# Fitting a minibinder to the helices of EngB

A tryptophan on one helix of EngB, a probable bacterial GTP-binding protein, marked the site for this 71-residue minibinder. Other aromatic and greasy side chains lay nearby, along with several arginines and an aspartate. All structures here were modelled, so every binding effect is a prediction, not a measurement.

The target sequence: MKIVSADFVVSAHQPADFPRAKLPQIAFVGRSNVGKSSVINCLLQRKGLAKTSSSPGKTRGINFYRINNRYFFVDLPGYGFAKVSQQQRLNWRRLIEQYLANNSFLIGAVQILDSRLELTDNDLVMLRWLRHYQIPMIIIATKADKLSQNQLVSQLERLNRALSVQGFPEAIPFSAKTKLGQHQLWKAIQRLLKSEDNREKS

The starting binder: MKLKVKESSGGNFSPENYGRQIVELSKQSGLSLEEVIEELGKQDGDNPFNFMPDDLKEEILEAAREYIKKQ

In silico complex, binder last:
């Protein structure tokens, strides 16, 4: 994929803030601090476009990045906050649900997991959100460079077994540092974008 | 009232496991199954009930009802 332009557009905190442009959207989801910003920046070949937060528990908006003026990458706020008020959690849940439920432009989501960790209940709940709204999903296991080759094979087998039991697709091993899985992830994203183009022609 | 669930490990999330816990919490607290789920959604921490979609809550309720029938 050739990236000609990649621009931050808006941070949305309510549906009225969502961009009015009728472009396909690919969402990125994952636990706080899973490395979601690094994945986005790796795909876009940009440094610091998507911002990493080190302040857990702060309510964040949904960040929209317009790519080649043809589609959005959409950075959803991370789940699994350690220290947030009940009201902040309810606001986060409401925003995520409003984004997923009322968005015909959302053509797929990239669920980001950490290759070094087991699935959490919050990861599975997020995957259940995606399935409930029938959003096509691509699953990646990031930070694969932190594991030896033998550790990575073992961890992917455990992770993929847990995913399979729940009826979810296998994870693509990924590293923003080494670019492992970058081509495979782009190929999956491009298939979603190509399917949307064919649907529009019909 | 502060209620607490034991989260799954190793990706072994199951509505049946949460259903059993909801029944036991209902017995301990005197709350209905639905009230237990609502109260868990108010609790601090990284538990999934304050994040969970309604269809998953309904699966857990159904699993709790099935667990009661087997008692």

A script chose the replacements, all in the binder. Each candidate was built on the working design, the best so far, and compared with it.

## The aromatic pocket

The first candidate carried p.Phe51Trp. The binder's Phe51 reached from a loop to the target's Tyr79, Trp92, Asn122, Val125, Met126 and Trp129, and its backbone hydrogen-bonded to Trp129. The predicted consequence for complex formation was a large gain, and this became the working design. Trp51 kept those contacts and added a hydrogen bond to the target's Asn122. Its larger ring probably filled the pocket better, while supplying an NH donor that phenylalanine lacks.

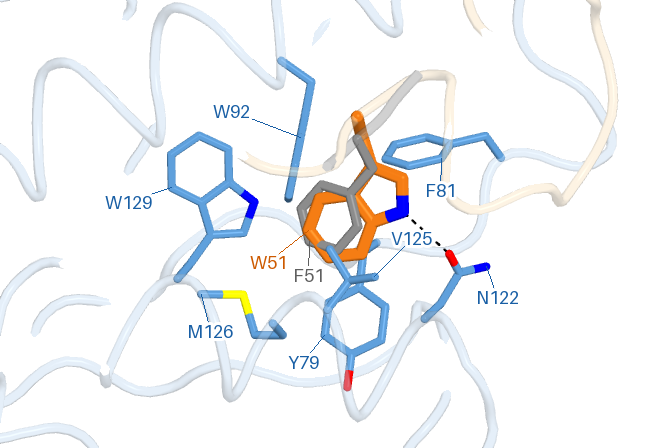
p.Phe51Trp among the target's Tyr79, Phe81, Trp92, Asn122, Val125, Met126 and Trp129, with the old side chain gray, the new one orange and target residues blue. Here and below, any dashes link polar atoms that lie close in one sampled model; the description keeps to bonds found in a majority of the models.

Next came p.Trp51Phe with p.Lys70Arg. Trp51 occupied that pocket, while Lys70, in the binder's third helix, had no lasting contact with EngB. Predicted binding trailed far behind the working design's. Arg70 also made no regular contact, and Phe51 lost the target's Asn122 hydrogen bond and Met126 packing. Since the first candidate had isolated position 51, the reversal there was the likely cause.

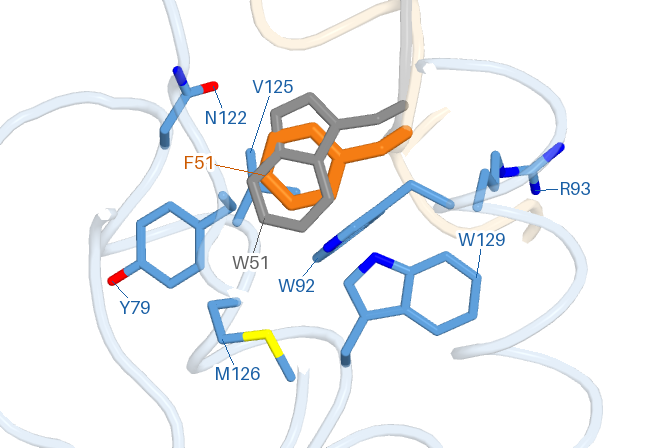
p.Trp51Phe beside the target's Tyr79, Trp92, Asn122, Met126 and Trp129.

With p.Trp51Arg, the same ring, lodged among the target's aromatics, gave way to a long, charged chain. Computed binding went steeply downward. The model could not place this binder with any confidence, so its contacts were unknown. A largely hydrophobic pocket near the target's Arg93 was plausibly a poor home for positive charge.

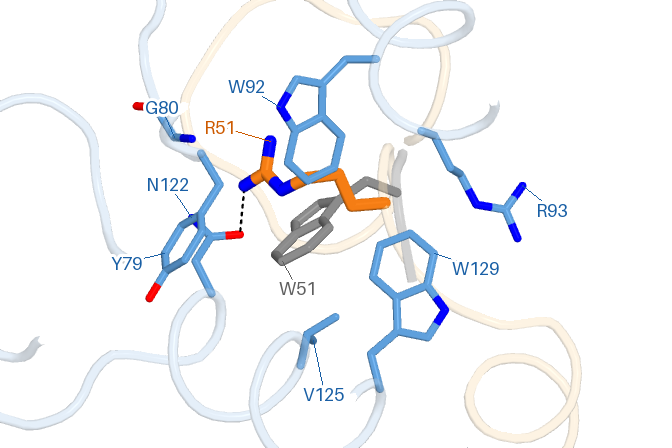
p.Trp51Arg with the target's Tyr79, Trp92, Arg93, Val125 and Trp129.

## The pocket's rim

In the binder's third helix, p.Asp55Tyr replaced an aspartate that lay against the target's His132 and hydrogen-bonded to it. Predicted affinity improved greatly, and the tyrosine was carried forward. Tyr55 rested on the target's Trp129 and His132 and hydrogen-bonded to the backbone of Arg128 and Trp129. A ring tipped with a hydroxyl seemed to suit this ledge of flat side chains and accessible backbone. Elsewhere, the binder's Phe13 gained packing on the target's Val125 and Arg128, though some backbone hydrogen bonds disappeared.

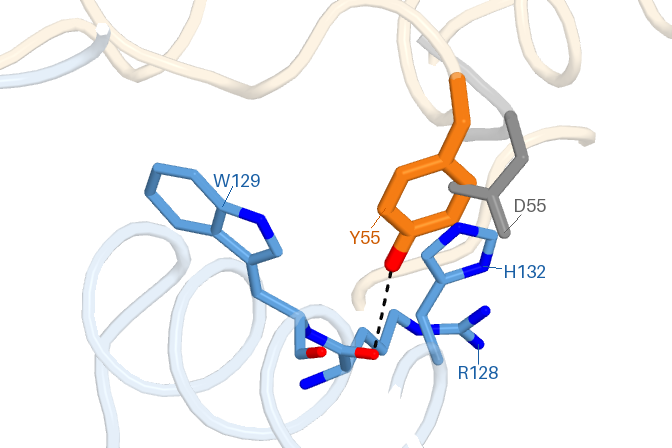
p.Asp55Tyr beside the target's Arg128, Trp129 and His132.

The replacement p.Asn50Gln lengthened a loop residue that leaned on the target's Arg89. By the model's reckoning, this candidate bound about as well as the working design, which was retained. Gln50 still touched Arg89, but the binder's Trp51 exchanged the target's Asn122 and Val125 for Gly80, Phe81 and Arg89. The new packing may have offset the losses, suggesting that the Asn122 hydrogen bond was not the tryptophan's only merit.

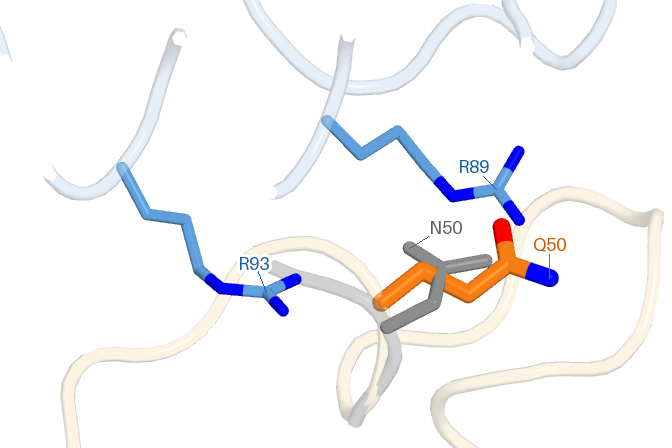
p.Asn50Gln near the target's Arg89 and Arg93.

Then p.Leu56Gly removed a third-helix side chain that sat against the target's Val125. The modelled effect on complex formation was a loss. Gly56 had no persistent contact, and a new salt bridge from the binder's Glu59 to the target's Arg128 did not compensate. Glycine probably cost hydrophobic cover and may also have loosened the helix.

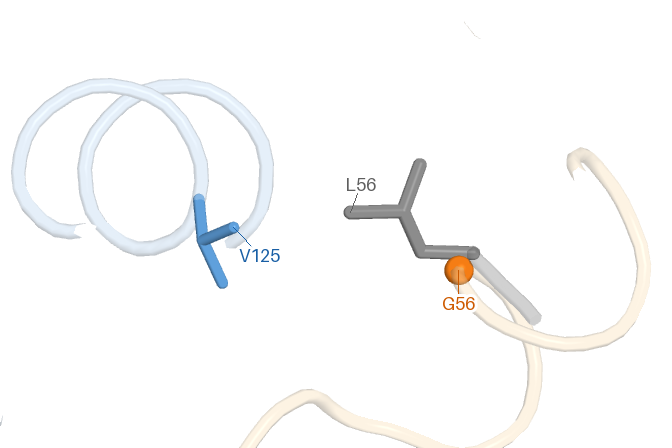
p.Leu56Gly opposite the target's Val125.

With p.Asn50Phe, a ring replaced the asparagine resting on the target's Arg89. Predicted binding fell short of the working design's. Phe50 still met Arg89, but the binder's Asp46 and Trp51 both lost hydrogen bonds to the target's Asn122, and Trp51 left Val125. Glutamine had disturbed Trp51 similarly without penalty, so the additional loss at Asp46, or the ring's bulk, may have made the difference.

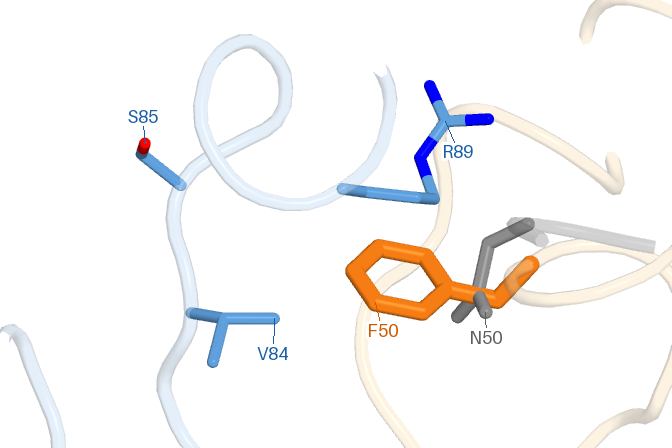
p.Asn50Phe near the target's Val84, Ser85 and Arg89.

## Around the target's Asp121

One candidate combined p.Ser8Arg and p.Lys42Phe. Ser8, in a binder loop, hydrogen-bonded to the target's Asp121 through both side chain and backbone, while Lys42, in the second helix, touched the target's Gln86. Computed binding moved in neither direction to speak of, and neither replacement was kept. Phe42 still met Gln86, but Arg8 found no regular partner. The backbone of the binder's Asn12 and Phe13 bonded to Asp121 instead, perhaps covering for the serine.

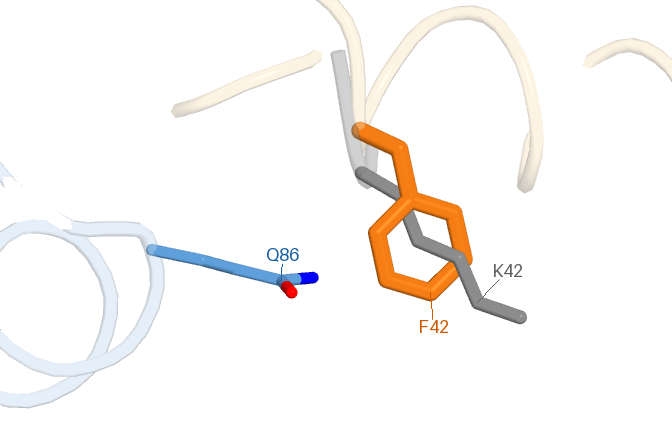
p.Lys42Phe against the target's Gln86.

The replacement p.Glu7Ala shortened a loop glutamate that touched the target's Asp121 and hydrogen-bonded to its backbone, bringing two negative charges close together. Predicted affinity was roughly maintained, and the working design stood. Ala7 only grazed Asp121. Relief from repulsion may have balanced the lost contacts.

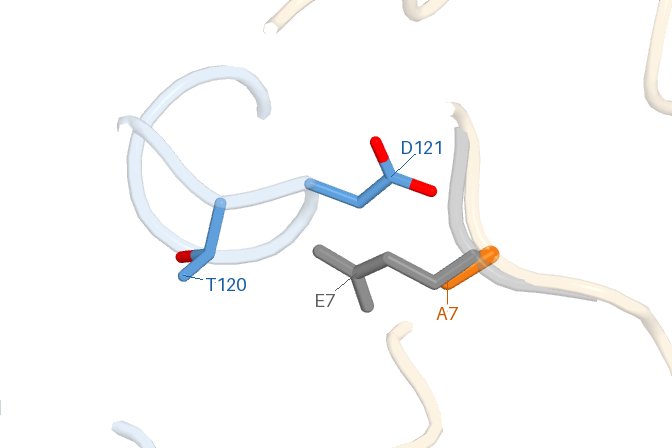
p.Glu7Ala beside the target's Thr120 and Asp121.

Another pairing, p.Glu7Tyr with p.Asn50Glu, changed that glutamate beside the target's Asp121 and the asparagine on the target's Arg89. The model judged it a weaker binder than the working design. Glu50 formed a salt bridge with Arg89, but Tyr7 scarcely reached Asp121. Hydrogen bonds from the binder's Ser8 to Asp121 and from its Asp46 backbone to the target's Asn122 were also lost. These losses may have outweighed the new charge pair, though neither replacement was tested alone.

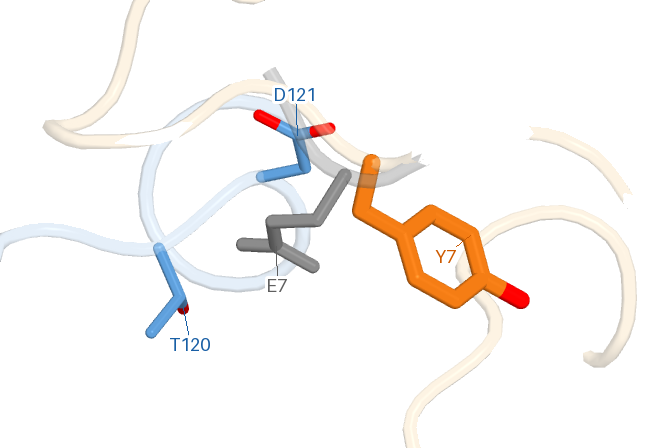
p.Glu7Tyr beside the target's Thr120 and Asp121.

## The arginine flanks

The replacements p.Ser14Tyr and p.Glu59His altered a loop residue and a third-helix residue that each just brushed the target's Arg128. For complex formation, the prediction was a loss. Tyr14 lay on the target's Gln166 and hydrogen-bonded to the Val165 backbone, while His59 made no lasting contact. The binder's Phe13 switched its backbone hydrogen bond from Gln166 to Arg128. A displaced loop or the missing negative charge near Arg128 could have been responsible, but the contacts did not settle it.

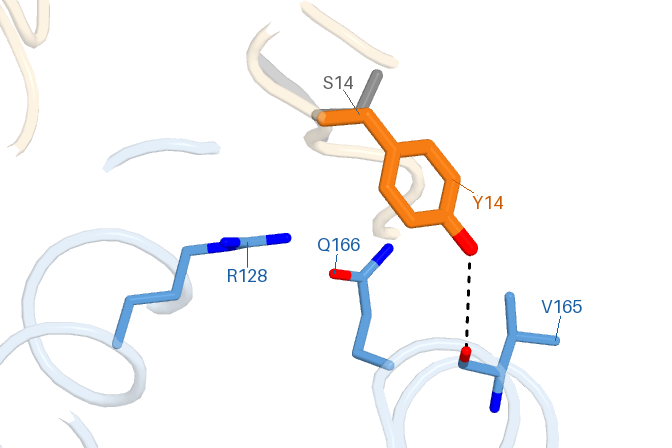
p.Ser14Tyr with the target's Arg128, Val165 and Gln166.

In the loop carrying Trp51, p.Asp44Glu came with p.Met52Ser. Asp44 formed a salt bridge with the target's Arg89, while Met52 covered the target's Val125 and hydrogen-bonded through its backbone to Arg93. Modelled binding lagged far behind the working design's. Glu44 made only glancing contact with the target's Val84 and Arg89, as did Ser52 with Arg93 and Val125. The binder's Trp51 also lost its Asn122 hydrogen bond and Val125 packing. The loop had apparently lost two supports, whose separate costs could not be told apart.

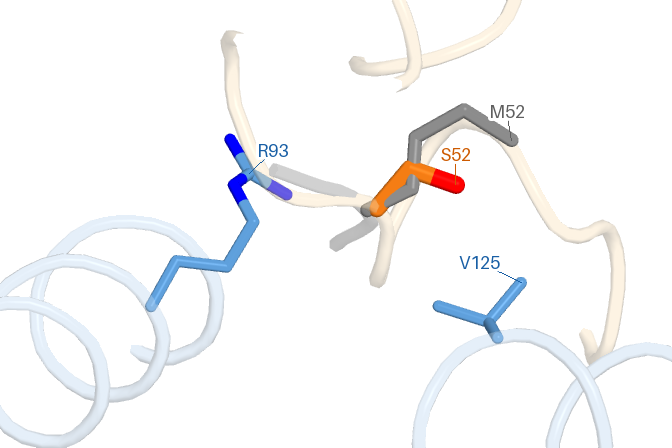
p.Met52Ser near the target's Arg93 and Val125.

On its own, p.Met52Arg changed the methionine lying between the target's Arg93 and Val125. Predicted binding turned sharply downward, and no reliable placement of the binder emerged. Arginine probably suited neither the greasy valine nor the positive Arg93. Both candidates lacking Met52 had fared poorly, consistent with a need for a hydrophobic side chain there.

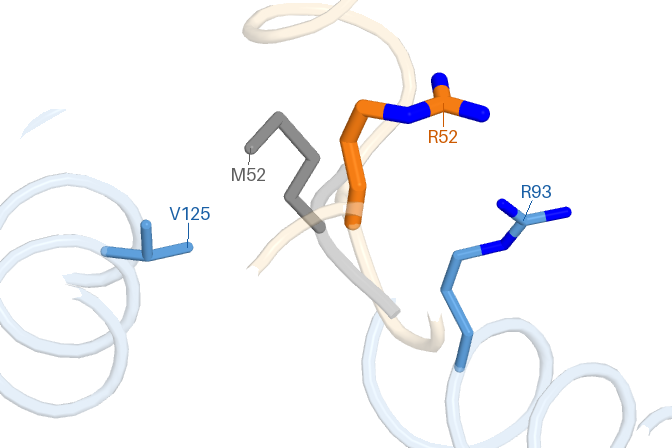
p.Met52Arg near the target's Arg93 and Val125.

## The aspartate and the histidine ledge

The next candidate joined p.Glu7Gln and p.Tyr18Lys. Glu7 bonded to the backbone of the target's Asp121 despite their like charges, and Tyr18, in the binder's first helix, hydrogen-bonded to the same aspartate. Expected affinity improved, and both replacements entered the working design. Gln7 kept the packing and backbone hydrogen bond without the negative charge, and Lys18 formed a salt bridge with Asp121. Together they plausibly turned repulsion into attraction, although neither could be credited separately.

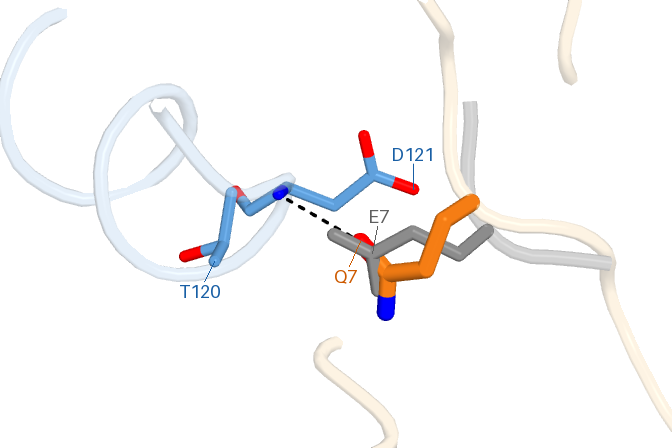
p.Glu7Gln beside the target's Thr120 and Asp121.

With p.Tyr55Leu, a branched aliphatic chain replaced the ring that lay on the target's Trp129 and His132 and bonded to the nearby backbone. By the model's estimate this was a weaker binder, so the tyrosine stayed. Leu55 touched His132 but lost the Trp129 packing and the hydrogen bonding. Hydrophobicity alone apparently could not match tyrosine's reach and hydroxyl.

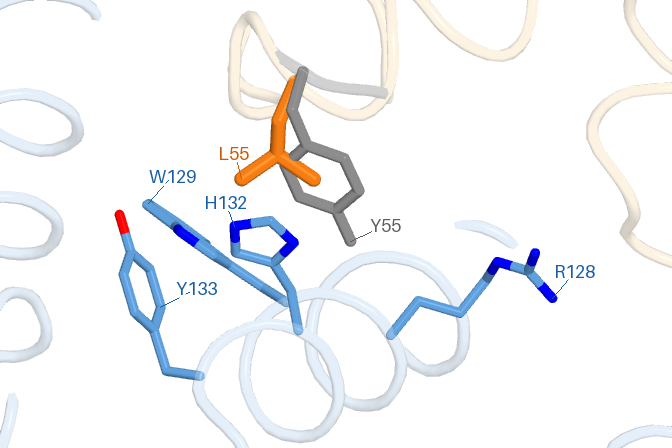
p.Tyr55Leu with the target's Arg128, Trp129, His132 and Tyr133.

## What EngB asks of a binder

The best design overall carried p.Glu7Gln, p.Tyr18Lys, p.Phe51Trp and p.Asp55Tyr. It was predicted to bind far better than the starting binder, through a confidently modelled interface.

Its sequence: MKLKVKQSSGGNFSPENKGRQIVELSKQSGLSLEEVIEELGKQDGDNPFNWMPDYLKEEILEAAREYIKKQ

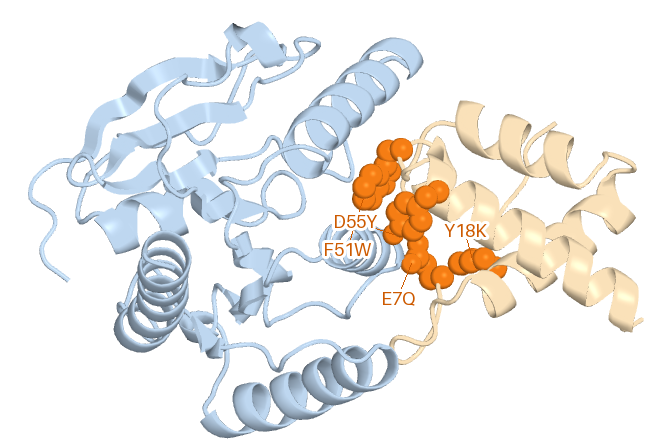
The whole final complex, with the target pale blue, the binder pale orange and side chains that differ from the start as orange spheres.

The predictions favored two aromatic anchors on the binder: tryptophan at 51, filling the pocket beside the target's Trp129 and reaching Asn122, and tyrosine at 55, spanning the target's Trp129 and His132. They also favored keeping the binder's hydrophobic Met52 and Leu56 over the target's Val125, which the binder's Phe13, never replaced, helped to cover.

Around that core, the models preferred the binder's neutral Gln7 and positive Lys18, as a pair, beside the target's Asp121. The binder's Asp44 and Asp54 met the target's Arg89 and Arg93, though neither was tested alone, and position 50 accepted either asparagine or glutamine.

The predictions argued against arginine at binder positions 51 and 52, phenylalanine at 50 or 51, leucine at 55 and glycine at 56. New contacts at the edges were no guarantee of a predicted gain, especially when the binder's loops gave up existing hydrogen bonds along the way.